Student: The target is quinol monooxygenase YgiN, and these are the two sequences.

Target sequence: MSKFVVIAEFAVVPEHKQEFLDVCVYDHERSTADEPGCRQFDVIVSDEAPDAVILYEVYDDKAAFDAHLKTPHFEVFMEAVKKFGVTTTVVRTLARHHP

Starting binder, the first parent sequence: SAEEKREKARILDEIQAVFNRLGEEEAREIARNSSPEEAFATAREAIARARRRFGLDKPPEESGLGPFRGYLESIFEILAIIFINEVREALRER

Backbone model:
Amino acid sequence: MSKFVVIAEFAVVPEHKQEFLDVCVYDHERSTADEPGCRQFDVIVSDEAPDAVILYEVYDDKAAFDAHLKTPHFEVFMEAVKKFGVTTTVVRTLARHHP
Amino acid sequence: SAEEKREKARILDEIQAVFNRLGEEEAREIARNSSPEEAFATAREAIARARRRFGLDKPPEESGLGPFRGYLESIFEILAIIFINEVREALRER
């Protein structure tokens, strides 16, 4: 079965970018430690789009992604999104063709 | 409380079930014979109906969701964004 991939893009004002990145790293740390179905969780930034933060996430399947949304660390992440006025600009779900 | 946590989980499961039904297949059906403008209007109406079902069309104090409104709304909006992107992809593929 193909792994379930999520690409999420966020826009954050410069004043809150480091705080938001810290919470993205927290989400990564808890996801990889506490979720057996989370295989990869990358926090990605771009010099060309400095206000953008991209999360690249890989789960065993859609059920594992659905479980991620129920975790306490996801709740903490979404509270930070609200607190820092972060805009969720893209959320895409995909199948990993290879590996 | 345990009662509040069970109600939060139940509502979240229901939200996820709605968007499981509004998946790729529904997005393709919406896109099949519609202009892009019509397809997105149909998708937004489906999302609006779901928002009303869960009380998320109301101010937080009127929603009946208590302290979990912000969290449940955040989940709802992520799933709605996923659905809109599925419609966009379906329009591109036809």
């Amino acid at each position: 079965m193909s792994k379930f991939v999520v690409i999420a893009e966020f826009a954050v004002v410069p004043e809150h970018k480091q705080e938001f990145l810290d919470v993205c790293v927290y989400d990564h740390e808890r996801s990889t430690a506490d979720e057996p179905g989370c295989r990869q969780f990358d926090v990605i930034v771009s010099d060309e789009a400095p206000d953008a933060v991209i999360l690249y996430e890989v789960y065993d399947d859609k059920a594992a992604f659905d479980a991620h949304l129920k975790t306490p660390h996801f709740e903490v992440f979404m509270e930070a999104v609200k607190k820092f006025g972060v805009t969720t600009t893209v959320v895409r779900t995909l199948a990993r063709h290879h590996p | 409380s345990a009662e509040e946590k069970r109600e939060k989980a139940r509502i979240l499961d229901e939200i996820q079930a709605v968007f499981n039904r509004l998946g790729e297949e529904e997005a393709r059906e919406i896109a099949r014979n519609s202009s892009p403008e019509e397809a997105f209007a149909t998708a937004r109406e489906a999302i609006a109906r779901a928002r009303r079902r869960f009380g998320l069309d109301k101010p937080p104090e009127e929603s009946g969701l208590g302290p979990f409104r912000g969290y449940l709304e955040s989940i709802f909006e992520i799933l709605a964004i996923i659905f809109i992107n599925e419609v966009r992809e379906a329009l591109r593929e036809r």

Everything said here about better or worse binding rests on computed structures and predicted interface scores, not on measured affinities. First variant: binder Asp13, in helix 1, becomes lysine. Is Asp13Lys a neutral change as far as predicted binding goes?

Tutor: No, it's predicted to be detrimental, so the parent sequence stays as it is. Asp13 forms a salt bridge with the target's Lys70, and Lys13 keeps no lasting contact with the target. The likely reason is charge: a lysine facing a lysine repels where the aspartate attracted. Binder Ile78, over in helix 4, also loses its packing on target Val91.

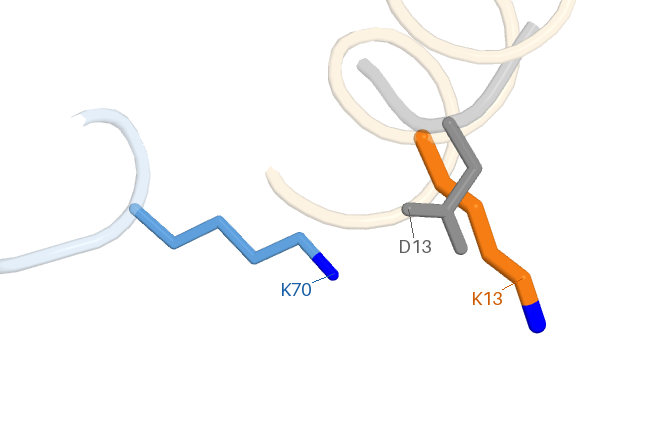
Close-up of Asp13Lys, with the old side chain in gray, the new one in orange and target Lys70 in blue. Here and below, any dashes link polar atoms that lie close in one sampled model; the text counts only contacts that most of the models share.

Student: Next, Arg32Glu in helix 2 plus Ile81Asp in helix 4. Real talk, is that pair bad news for binding?

Tutor: Yes, predicted binding suffers, and neither swap is kept. Position 32 has no steady target contact before or after. Ile81 is different: it packs on target Thr88 and Val91, and Asp81 loses both. A charged side chain probably suits that partly greasy spot poorly. Binder Leu79 gains packing on target Leu69, while Ile78 loses Val91. The two swaps come together, so the blame can't be strictly divided.

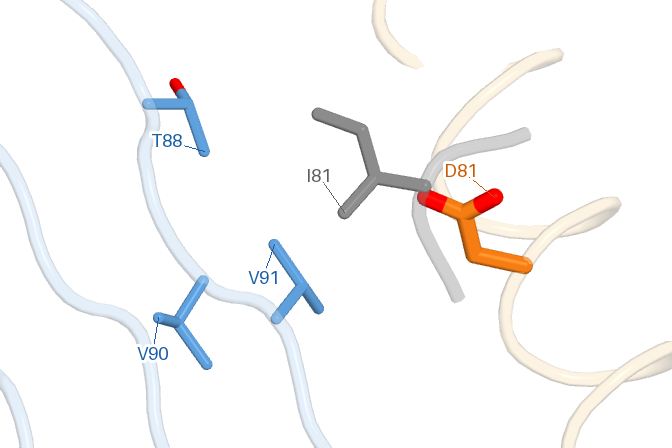
Close-up of Ile81Asp near target residues Thr88, Val90 and Val91.

Student: Now Leu12Lys in helix 1 plus Ile78Pro in helix 4. Does this variant reduce predicted binding to the target?

Tutor: Yes, by a large margin, and the parent sequence is unchanged. Leu12 packs on target Lys70, and Ile78 packs on target Met78 and Val91. For the variant, the model finds no placement it trusts, so the new contacts can't be read. Proline tends to disrupt a helix, which may be part of the trouble, but the pair doesn't show which swap costs more.

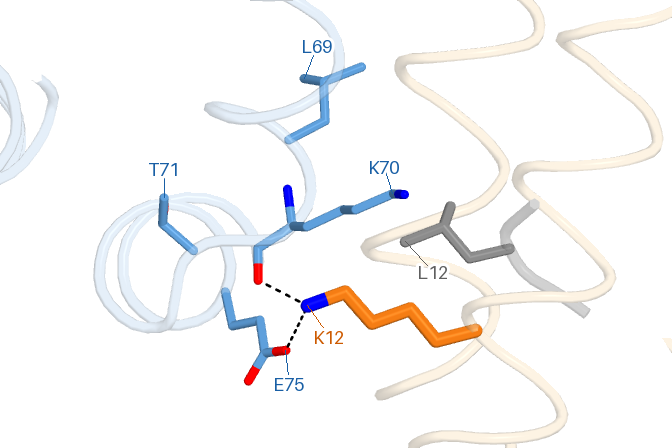
Close-up of Leu12Lys near target residues Leu69, Lys70, Thr71 and Glu75.

Student: Then Tyr71Leu plus Asn85Asp, both in helix 4. Predict the consequence for target engagement.

Tutor: Probably stronger engagement, so both swaps enter the parent sequence. Tyr71 has a side-chain H-bond to the backbone of target Leu69 and packs on target Glu75; Leu71 keeps only the packing. Asn85 makes just glancing contact with target Val91 and Arg92, whereas Asp85 packs on Arg92 and forms a salt bridge with it. That new charge pairing is a plausible source of the gain, though the swaps aren't tested separately. Binder Ile75 loses its packing on Leu69 along the way.

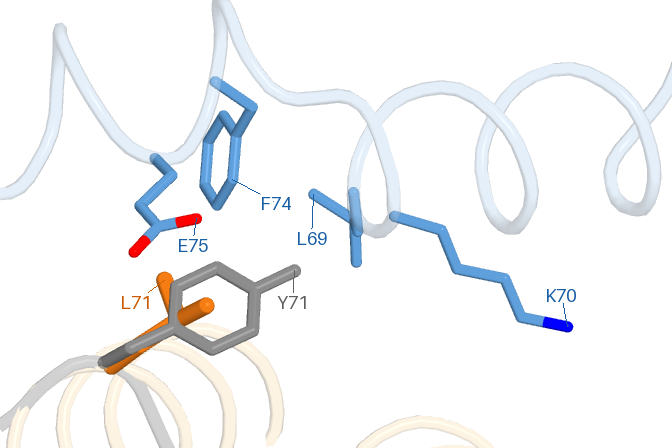
Close-up of Tyr71Leu near target residues Leu69, Lys70, Phe74 and Glu75.

Student: On that new parent sequence, take Ile81Arg plus Ile82Ala, neighbours in helix 4. Would you expect them to destabilise the binder–target complex?

Tutor: Yes, the complex is predicted to be strongly destabilised, and the parent sequence stands. Ile81 packs on target Thr88 and Val91, and Ile82 on Phe65, Val91 and Thr93. The variant's pose is too uncertain to show what replaces those contacts. A reasonable inference is that arginine brings charge, and alanine too little bulk, to a surface that had two isoleucines.

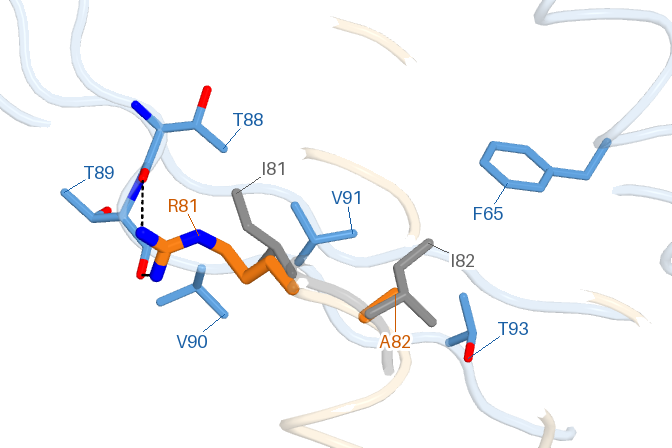
Close-up of Ile81Arg and Ile82Ala near target residues Phe65, Thr88, Thr89, Val90, Val91 and Thr93.

Student: Next is Ser74Lys plus Asp85Asn, again in helix 4. Is it a neutral change for predicted binding?

Tutor: No, it's predicted to be detrimental, so neither swap is kept. Lys74 still packs on target Met78, just as Ser74 does. At position 85, the packing and salt bridge with target Arg92 disappear, and Asn85 instead makes an H-bond to the backbone of target Val91. Losing the opposite charge beside Arg92 probably hurts, but Ser74Lys could contribute too.

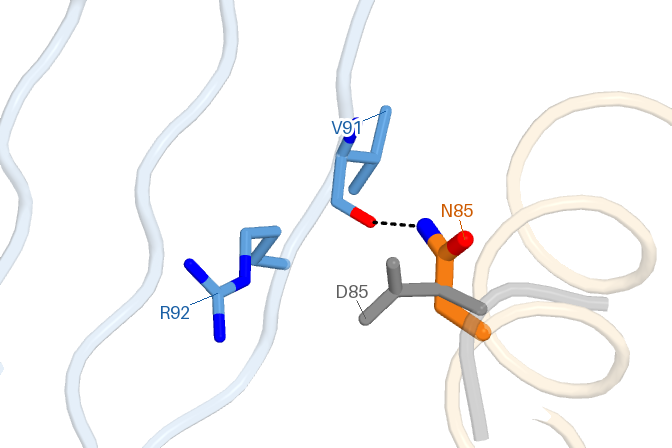
Close-up of Asp85Asn near target residues Val91 and Arg92.

Student: What about Leu71Glu plus Ile81Val? Real talk, is this one bad news for binding?

Tutor: Yes, predicted binding suffers badly, and the parent sequence doesn't change. Leu71 packs on target Glu75, and Ile81 on target Thr88 and Val91. The model has no reliable placement for the variant. Glu71 would put a negative charge near the negative Glu75, a likely problem, while the share owed to the milder Ile81Val stays unknown.

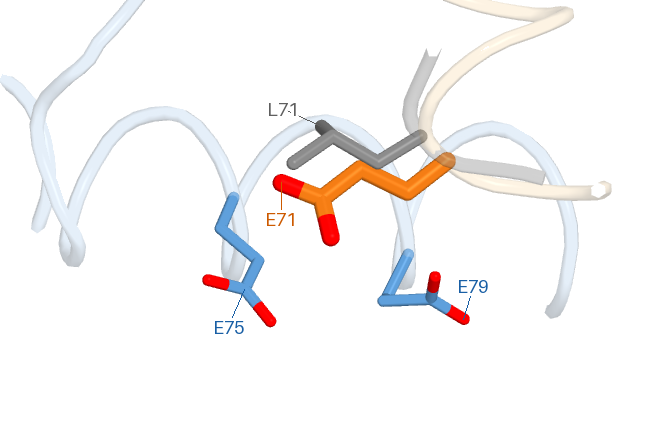
Close-up of Leu71Glu near target residues Glu75 and Glu79.

Student: A single swap now, Asn20Asp in helix 1. Does it reduce predicted binding?

Tutor: No, predicted binding holds at about the same level, and the parent sequence keeps Asn20. Asn20 has an H-bond to target Lys62. Asp20 makes a salt bridge with that lysine, but it also sits close to target Asp66, which carries the same negative charge. The attraction and the repulsion may roughly cancel.

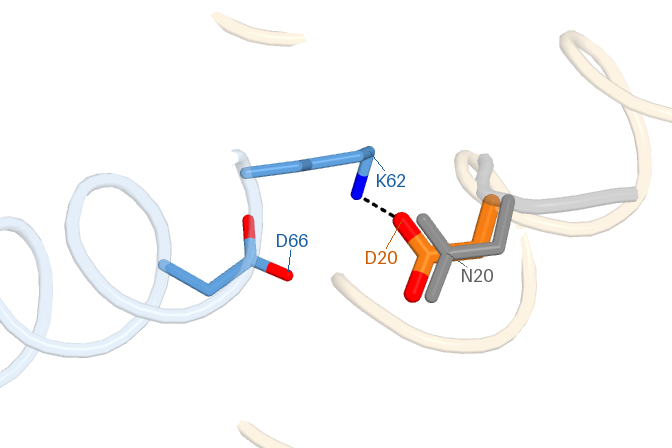
Close-up of Asn20Asp near target residues Lys62 and Asp66.

Student: Another single swap: Ser74Gly in helix 4. Predict the consequence for target engagement.

Tutor: Probably stronger engagement, so Gly74 joins the parent sequence. The contacts don't explain it: Ser74 packs on target Met78, and Gly74 hardly reaches it. Since this swap is made alone, the predicted gain does belong to it, even though its cause is unclear.

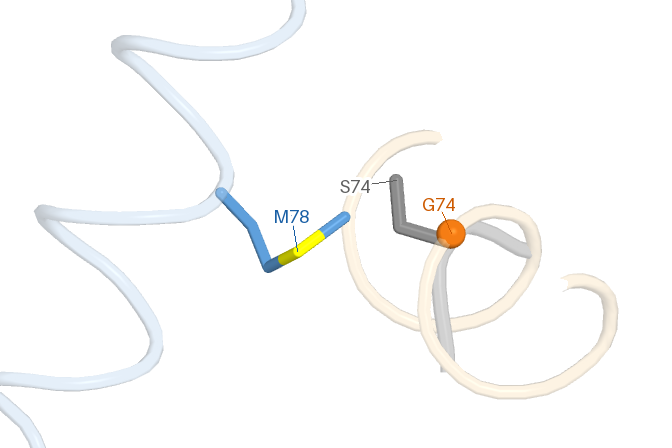
Close-up of Ser74Gly near target Met78.

Student: Then Ile78Met plus Ile82Phe, both in helix 4. Would you expect the complex to be destabilised?

Tutor: Yes, strongly so in the prediction, and both isoleucines stay. Ile78 packs on target Met78 and Val91, and Ile82 on Phe65, Val91 and Thr93. No trustworthy pose emerges for the variant. Both newcomers are hydrophobic, so greasiness alone doesn't seem to be enough; their different size and shape may fit poorly.

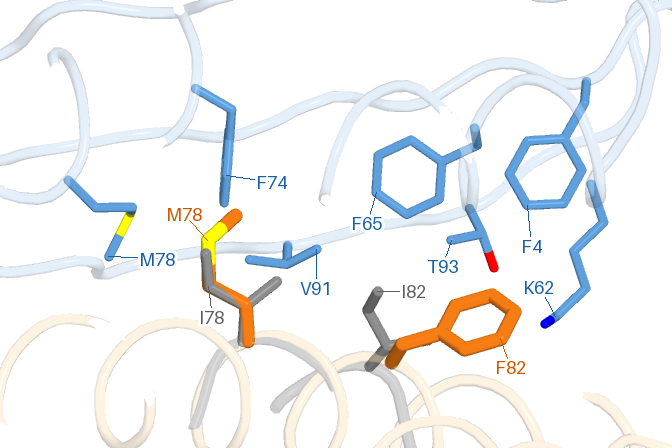
Close-up of Ile78Met and Ile82Phe near target residues Phe4, Lys62, Phe65, Phe74, Met78, Val91 and Thr93.

Student: Back in helix 1, Asp13Tyr plus Gln16Arg. Is it a neutral change for predicted binding?

Tutor: No, it's predicted to be highly detrimental, and the parent sequence is kept. Asp13 has its salt bridge with target Lys70. Gln16 packs on target Asp66 and makes a side-chain H-bond to that residue's backbone. The variant's contacts can't be read with confidence, but tyrosine lacks the negative charge that pairs with Lys70, which probably matters. The effect of Gln16Arg can't be separated out.

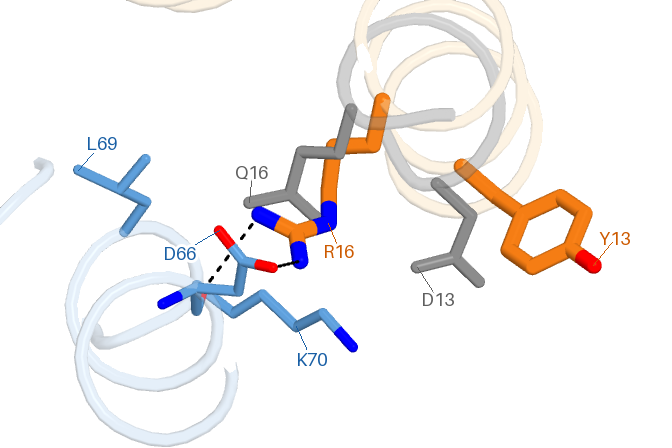
Close-up of Asp13Tyr and Gln16Arg near target residues Asp66, Leu69 and Lys70.

Student: Now Ile82Leu plus Glu86Gln in helix 4. Real talk, bad news for binding?

Tutor: Yes, predicted binding drops sharply, so neither swap is carried forward. Leu82 still packs on target Val91 and Thr93 but loses Phe65. Residue 86 only grazes target Thr93 in either form. The lost Phe65 packing is the clearest change, and it suggests that the shape of the side chain at 82 matters, not just its size.

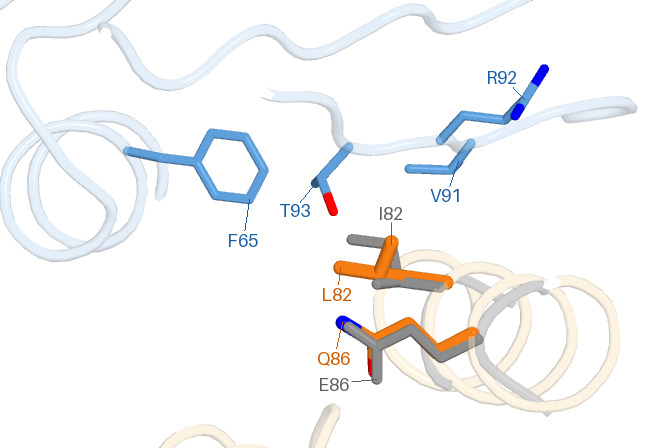
Close-up of Ile82Leu and Glu86Gln near target residues Phe65, Val91, Arg92 and Thr93.

Student: Next, Asp13Phe in helix 1 plus Gly74Glu in helix 4. Does this variant reduce predicted binding?

Tutor: Yes, it reduces it greatly, and the parent sequence remains. Asp13 pairs with target Lys70, while Gly74 scarcely meets target Met78. The variant's own pose is unreliable. Phenylalanine can't replace the charge pairing with Lys70, a likely part of the loss, though Gly74Glu may add to it.

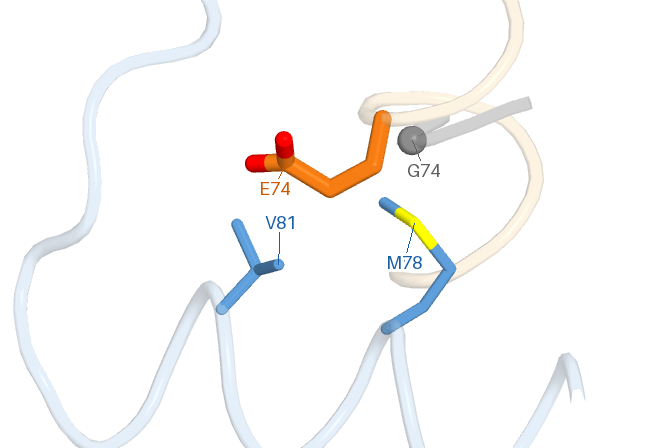
Close-up of Gly74Glu, with the variant laid onto the earlier design's pose, near target residues Met78 and Val81.

Student: Take Ala9Asn plus Leu12Ile, both in helix 1. Predict the consequence for target engagement.

Tutor: Probably stronger engagement, and both swaps enter the parent sequence. Ala9 has no steady target contact, and Asn9 just grazes target Lys70. Ile12 packs on Lys70 as Leu12 does. Elsewhere, binder Leu71 gains packing on target Phe74. These are small changes, so they explain the gain only loosely, and it can't be assigned to either swap.

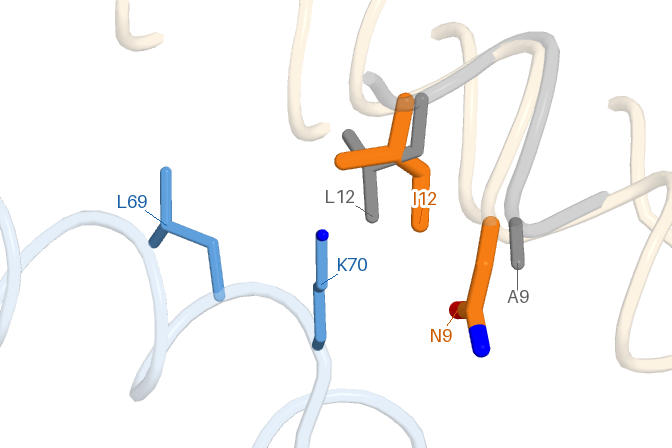
Close-up of Ala9Asn and Leu12Ile near target residues Leu69 and Lys70.

Student: From there, Ile12Leu plus Ile81Ala. Would you expect the complex to be destabilised?

Tutor: Yes, strongly in the prediction, so Ile12 and Ile81 both stay. Leu12 still packs on target Lys70. Ala81, however, only brushes target Val91 and loses Thr88, probably because it is too small. The salt bridge between binder Lys8 and target Glu75 goes as well, as does Leu71's packing on target Phe74. The pair leaves the cost of Ile12Leu itself open.

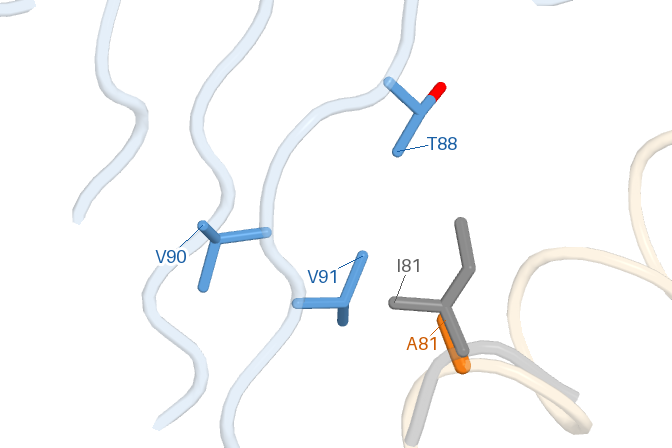
Close-up of Ile81Ala near target residues Thr88, Val90 and Val91.

Student: A single swap in helix 3: Glu45Ala. Is it neutral as far as predicted binding goes?

Tutor: Yes, about neutral, and the parent sequence keeps Glu45. Neither side chain has a steady contact with the target, which fits the lack of effect.

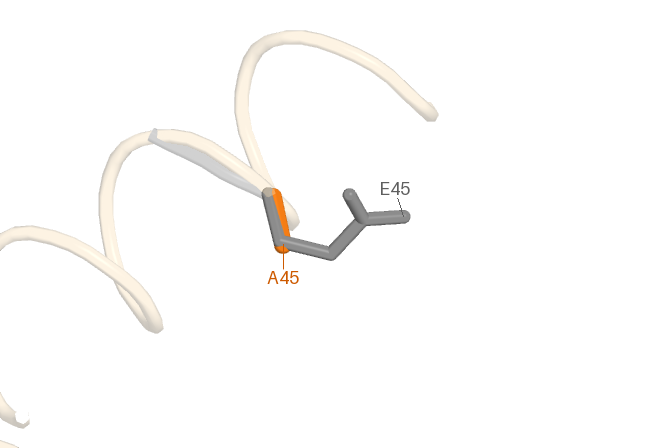
Close-up of Glu45Ala, with no target residue close enough to be drawn.

Student: Then Arg69Trp plus Glu86Leu in helix 4. Real talk, is it bad news for binding?

Tutor: No, good news: predicted binding rises, and both swaps join the parent sequence. Their own contacts don't show why. Position 69 has no steady target contact before or after, and Leu86 gives up even the slight touch Glu86 has with target Thr93. Binder Asn9 now packs on target Lys70, which may help, but the cause stays uncertain.

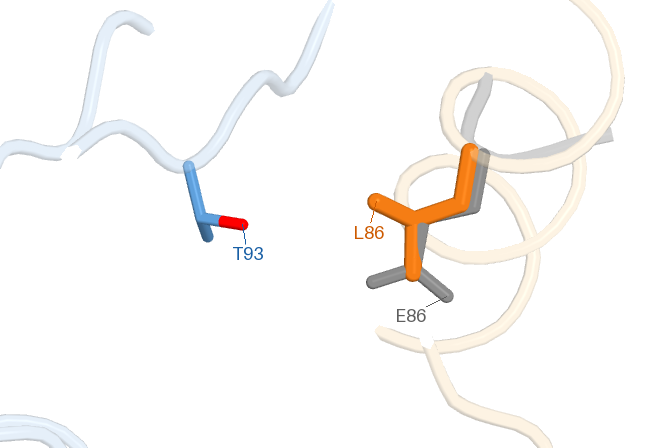
Close-up of Glu86Leu near target Thr93.

Student: And Leu71Phe plus Leu79Phe, also in helix 4. Does this reduce predicted binding?

Tutor: Yes, it reduces it, and both leucines stay. Phe71 packs on the same target residues as Leu71: Phe74, Glu75 and Met78. Phe79 packs on target Leu69, where Leu79 makes only slight contact. Against that, binder Ile78 loses target Val91. Perhaps the bulkier rings disturb the neighbouring packing, but the contacts alone don't settle it.

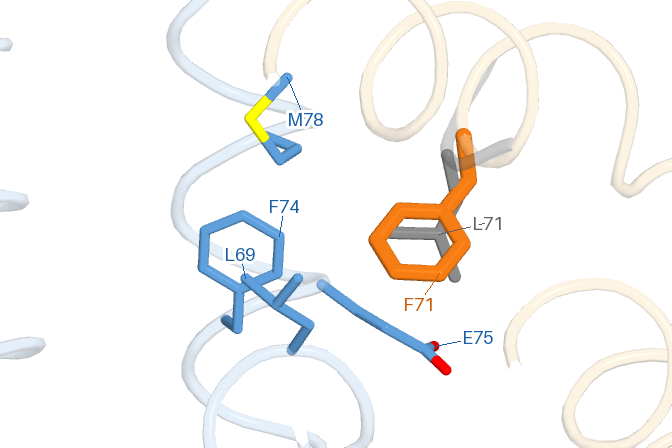
Close-up of Leu71Phe near target residues Leu69, Phe74, Glu75 and Met78.

Student: Which sequence is the overall best?

Tutor: The parent sequence as it stood after Arg69Trp + Glu86Leu. It is predicted to bind far better than the starting binder, and it also carries Tyr71Leu, Asn85Asp, Ser74Gly, Ala9Asn and Leu12Ile.

Final binder sequence: SAEEKREKNRIIDEIQAVFNRLGEEEAREIARNSSPEEAFATAREAIARARRRFGLDKPPEESGLGPFWGLLEGIFEILAIIFIDLVREALRER

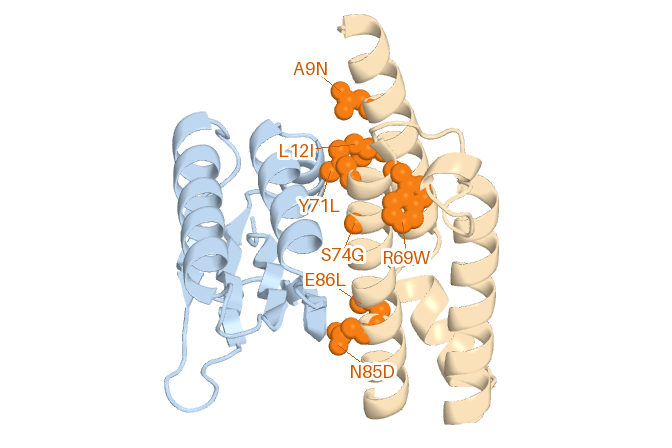
The whole final complex, with the target in pale blue, the binder in pale orange and the side chains that differ from the start shown as orange spheres.

Student: So what does this target want from a binder?

Tutor: The predictions favor two helices doing different jobs. In helix 1, position 13 wants a negative charge for target Lys70: lysine alone is predicted to weaken binding, and tyrosine and phenylalanine each appear in variants that fall far. Position 12 favors a hydrophobic side chain on Lys70, with isoleucine in the best design. Gln16 reaches Asp66, and position 20 accepts either asparagine or aspartate near Lys62.

In helix 4, keep isoleucine at 78, 81 and 82, against Phe65, Phe74, Thr88, Val90, Val91 and Thr93. Every replacement tried there sits in a losing variant, whether charged, smaller, larger or merely reshaped, though always alongside another swap. Leucine looks suitable at 71 and glycine at 74. Near target Arg92, acids fit: Asp85 and Glu89 both form salt bridges with it.

What to avoid is positive charge facing Lys70, negative charge beside Glu75, and charge or proline among those isoleucines. The last two warnings come only from paired swaps, so hold them a little more loosely.